Mutating a minibinder against a Zn-ribbon OB-fold protein

An arginine projects from one strand of the target, a Zn-ribbon domain-containing OB-fold protein from Chloroflexota, and meets an aspartate on the helix of a 77-residue minibinder. Nearby, a binder strand pairs with a target strand. All structures and binding effects here are computed, not measured.

Target: MVPLREGMFRMPDRLDMPAALLGDRCRNCGESFFPPRVFCAACSSGEMEAVEFASTGEIDTFTIVRQQPPNSVMVPPYAIVRVRLDDGPTVQTVMATEDIGSARIGQQVQLAARRLMEDESGNIVVSFMARPIPS

Starting binder: GDEDEDDNLIYELEINIKIKKDGEDVTYKMNLKLSKKSSINDFFDFIKMVGKITDILKKHDGDLEKAEKEIKKVVKQ

Each mutant is built on and compared with the incumbent, the best design so far. Mutations are always in the binder.

Strand residue L9 has no steady target contact. True or false: L9Y strengthens predicted binding. False; it is essentially unchanged. Tyrosine finds no partner either, and losing the hydrogen bond from binder S38 to target N71 has little apparent cost.

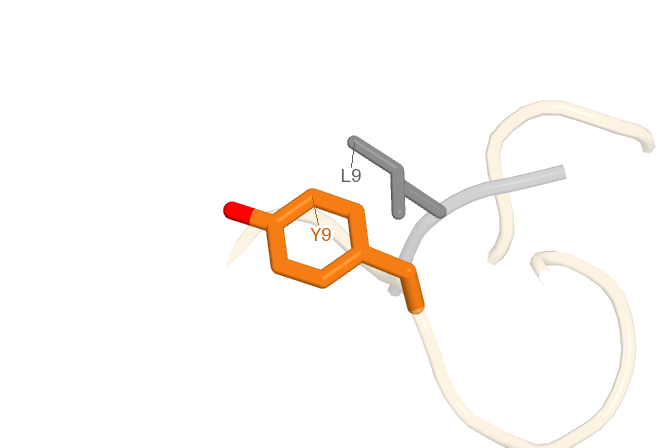
L9Y, with the old binder overlaid on the new pose and no target residue near enough to draw; close-ups show old side chains gray, new ones orange and target residues blue. Throughout, dashed lines are the polar contacts of just the one model drawn; a bond that most other predictions lack is treated as absent in the text.

Y11, on the same strand, rests against target P70. Would you keep Y11E or drop it? Either way, predicted binding doesn't shift, so the incumbent stays. Glutamate gives up that contact and binder S38 again loses its bond, suggesting that neither matters much.

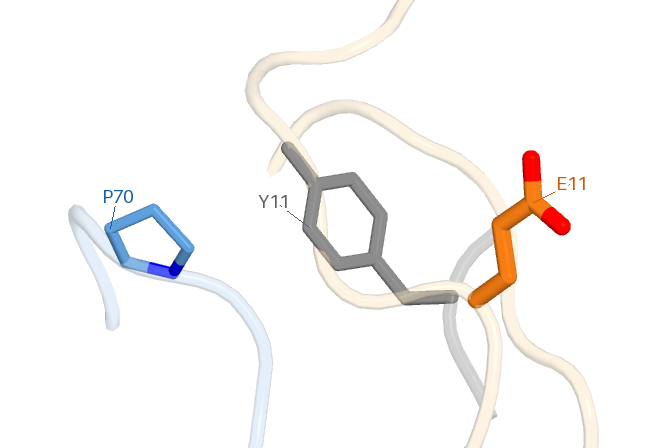
Y11E with target P70.

Strand residue I17 lies against target T63. Is a colleague right to think I17L binds more poorly? No, it is predicted to bind far more strongly and becomes the incumbent. The pose shifts: L17 lies against target T61, and binder E12 gains backbone hydrogen bonds to target R66 and Q67. Moving the side-chain branch apparently lets the strand slide two residues into a better pairing.

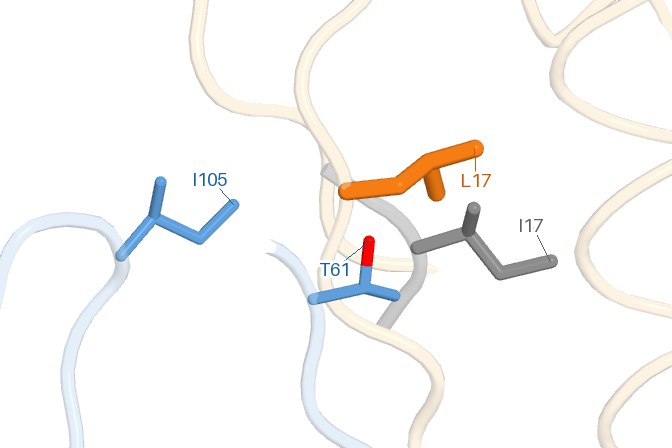
I17L with target T61 and I105, the old binder overlaid on the new pose.

Y11 now touches target Q68 and P69. Is binding impaired by Y11M? No, the prediction holds steady, and tyrosine stays. Methionine keeps only the P69 contact while a few others form elsewhere, so the ring seems dispensable.

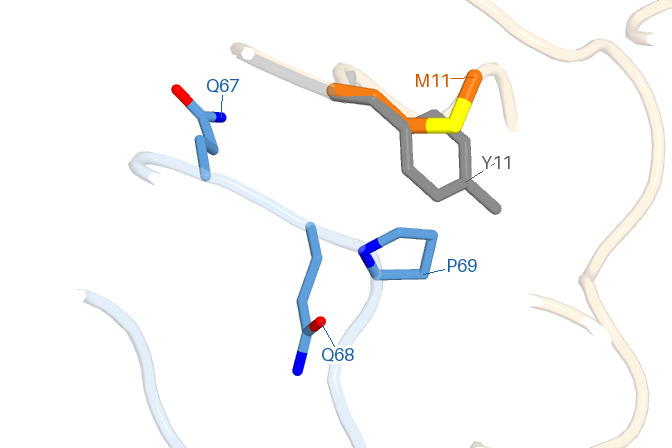
Y11M with target Q67, Q68 and P69.

Helix residue I47 sits against target I80 and Q92. Would I47V be a step backward? No, in the model it is more like standing still, and I47 remains. Valine reaches both partners, probably making the lost carbon unimportant.

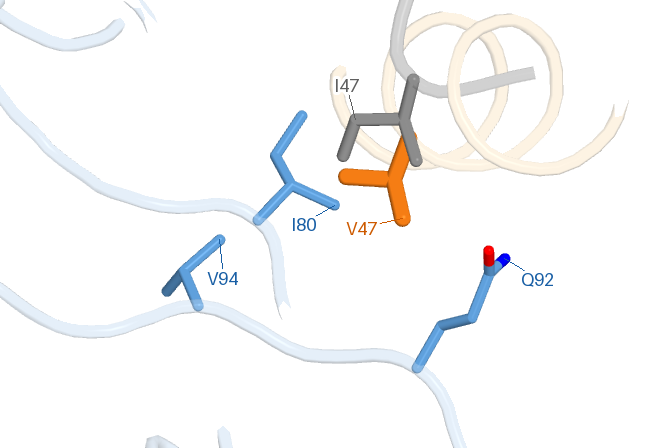
I47V with target I80, Q92 and V94.

I10 and E12 both touch target Q67, and E12 supplies those backbone bonds. True or false: I10V+E12A improves predicted binding. False; it barely moves, and neither mutation is adopted. Valine still meets Q67, and alanine keeps both hydrogen bonds, which need no particular side chain.

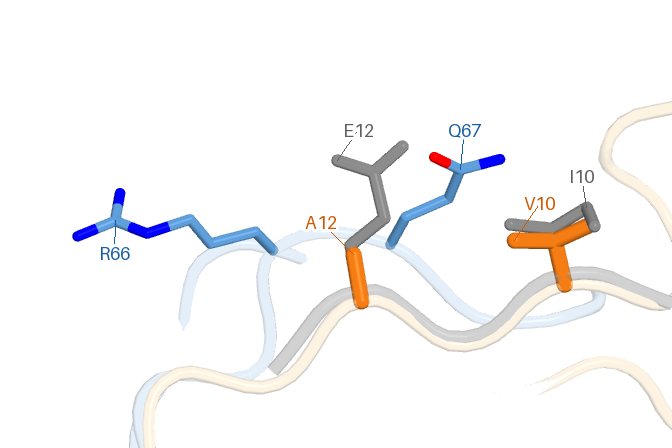
I10V+E12A with target R66 and Q67.

E14 pairs its backbone with target I64 and forms a salt bridge with target R66, while helix residue D55 bridges to target R82. Would you keep E14A+D55S? Drop it; predicted binding suffers badly. Both bridges vanish, binder E12 loses its backbone bonds, and the strand slips toward its starting alignment. The charges may hold the better pose in place, though their separate roles are unresolved.

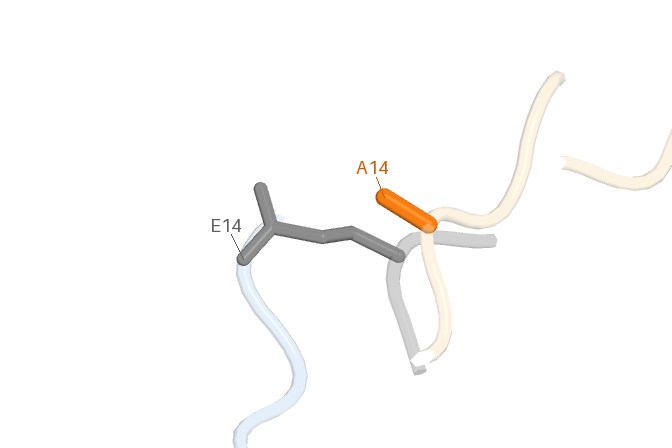
E14A, with the old binder overlaid on the new pose and no target residue near enough to draw.

L9 grazes target P69, and D55 holds its bridge to target R82. Does L9K+D55P bind more poorly, as a colleague suspects? Yes, the prediction is far worse, and no reliable pose emerges. Proline removes the charge and may distort the helix, but a contribution from the lysine cannot be excluded.

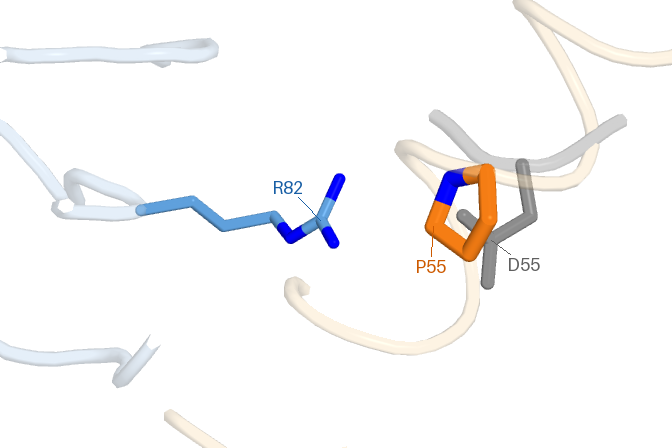
D55P with target R82.

Strand residue I15 leans on target T63. Is binding impaired by I15M? No, it is predicted to be preserved, and isoleucine stays. Methionine makes the same contact, so either hydrophobic shape seems to serve.

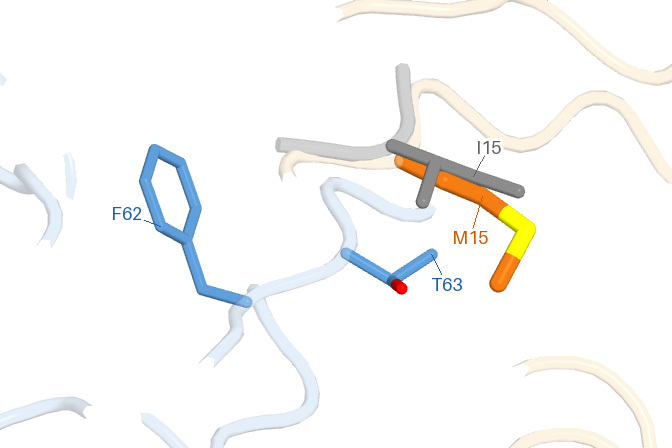
I15M with target F62 and T63.

Y11 touches target Q68 and P69, while helix residue K58 bridges to target D60 but lies near the like charge of target R82. Would Y11F+K58E be a step backward? No, predicted binding stays level, and the incumbent stands. Phenylalanine keeps both contacts, and glutamate bridges to R82 instead, plausibly an even trade.

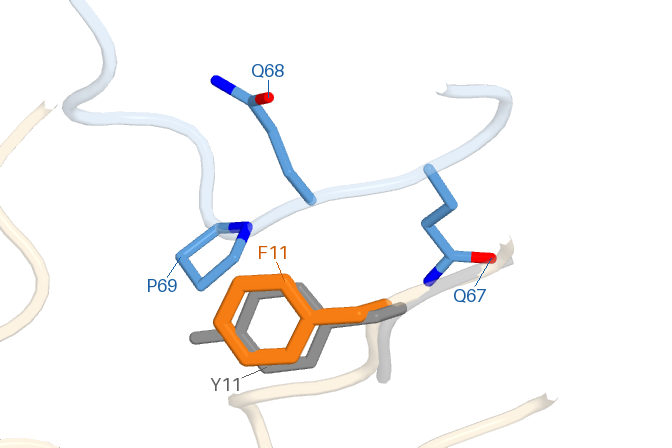
Y11F with target Q67, Q68 and P69.

Neither loop residue D7 nor strand residue N8 contacts the target steadily. True or false: D7Q+N8S strengthens predicted binding. False; it is much the same, and the pair is set aside. Glutamine stays unengaged and serine only brushes target P69 and P70, as befits the fringe of an interface.

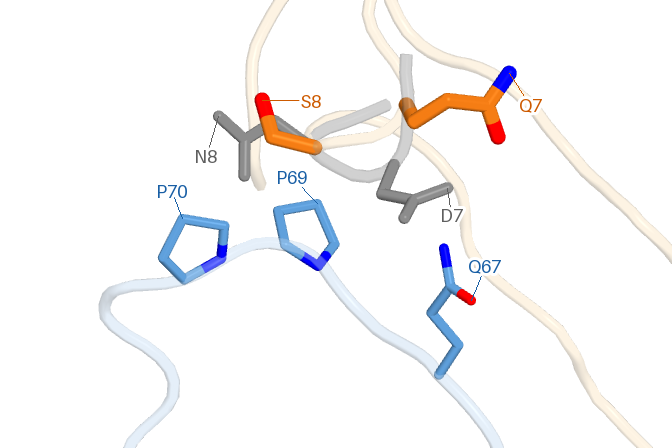
D7Q+N8S with target Q67, P69 and P70.

L17 rests on target T61, and helix residue F46 on target V65 and I80. Would you keep L17K+F46A? Drop it; predicted binding weakens. Lysine still reaches T61, but alanine loses V65 and scarcely meets I80. Removing the ring probably leaves a hydrophobic gap, although the new charge may also hurt.

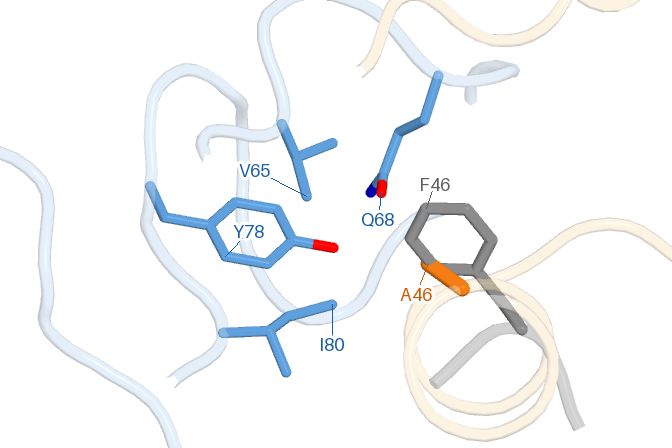
F46A with target V65, Q68, Y78 and I80.

I10 touches target Q67, and helix residue F44 touches target L4. A colleague expects I10P+F44Y to bind more poorly; do you agree? The prediction is for stronger binding, making this the incumbent. Proline retains Q67, while tyrosine contacts target L4, R5 and M8 and hydrogen-bonds to target S127. The hydroxyl is an attractive explanation, but proline may help by stiffening the backbone, and neither is tested alone.

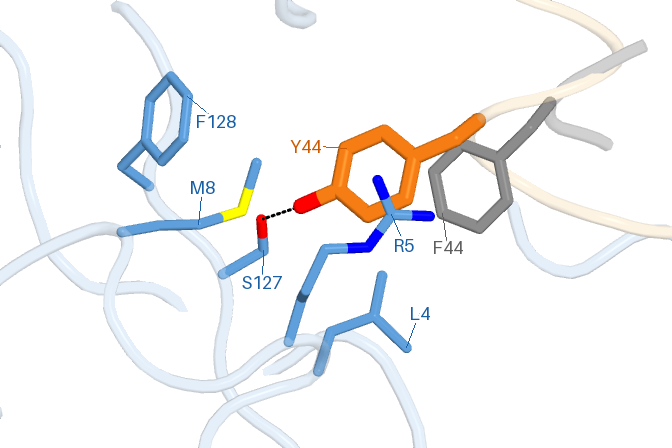
F44Y with target L4, R5, M8, S127 and F128.

Helix residue F43 nestles among target L4, V73, M74, V94 and L116. Is binding impaired by F43L? Yes, it is predicted to weaken, so phenylalanine stays. Leucine retains only M74 and L116, and is probably too small to fill this hydrophobic pocket.

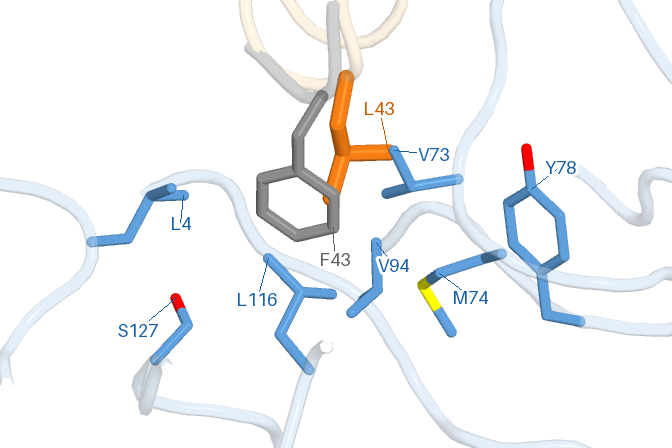
F43L with target L4, V73, M74, Y78, V94, L116 and S127.

Strand residue L13 lies against target T63 and V65. Would L13F be a step backward? Yes, predicted binding worsens, and leucine is retained. The ring keeps both partners, but binder Y44 loses its bond to target S127, and binder E12 its packing against target R66. Extra bulk may nudge the interface out of place.

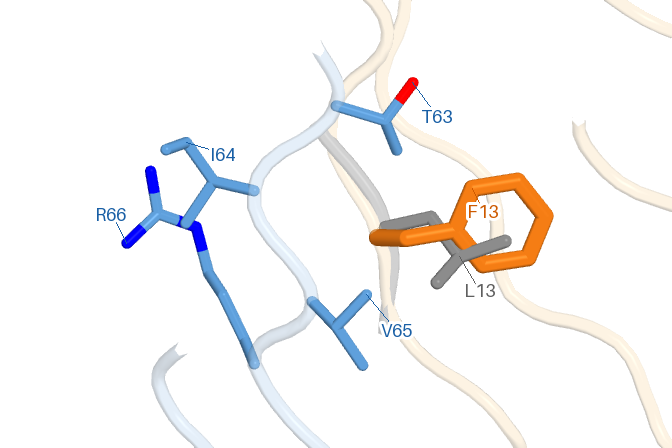
L13F with target T63, I64, V65 and R66.

Strand residue N16 rests on target F62 and pairs with its backbone. True or false: N16P strengthens predicted binding. False; it gets far weaker, and the mutant is discarded. A backbone bond to target T63 replaces the F62 pairing, and binder P10, E12 and E14 lose packing contacts. Proline has no amide hydrogen to donate, which likely disrupts the paired strands.

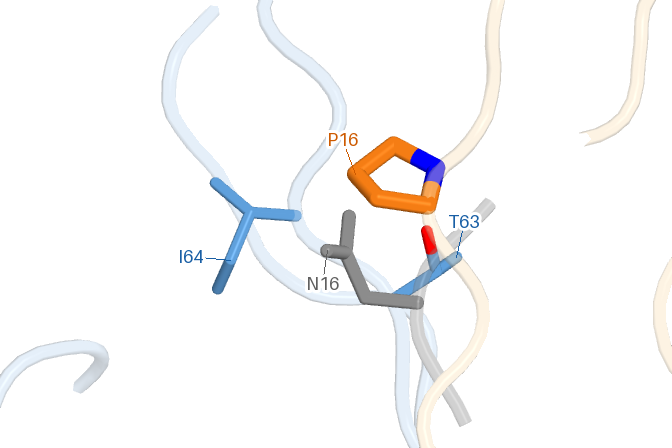
N16P with target T63 and I64, the old binder overlaid on the new pose.

The best design carries I10P+I17L+F44Y. It is predicted to bind far better than the start, with a confidently modelled interface.

Final binder: GDEDEDDNLPYELEINLKIKKDGEDVTYKMNLKLSKKSSINDFYDFIKMVGKITDILKKHDGDLEKAEKEIKKVVKQ

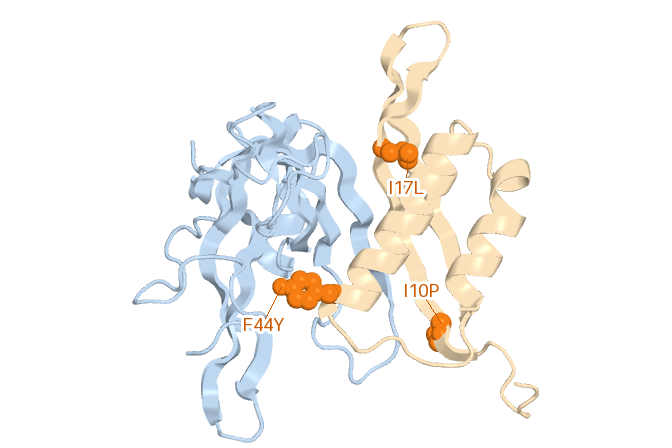
The final complex, with the target pale blue, the binder pale orange and side chains that differ from the start as orange spheres.

For this target, the predictions favor a binder strand whose backbone at positions 12, 14 and 16 pairs with target R66 and Q67, I64, and F62, respectively. Leucine suits position 17, beside target T61, and is preferred to phenylalanine at 13. On the helix, they favor a large aromatic at 43 for the pocket around target M74 and L116, and probably another at 46 against target V65 and I80. Tyrosine at 44, reaching target S127, is favored together with proline at 10. Acids at 14 and 55, facing target R66 and R82, are best retained.

Binder positions 7, 8 and 11 appear tolerant, and 15 and 47 accept similar hydrophobic residues. The models argue against shrinking the helix aromatics, removing both acids, or placing proline within the paired strand or, probably, at helix position 55.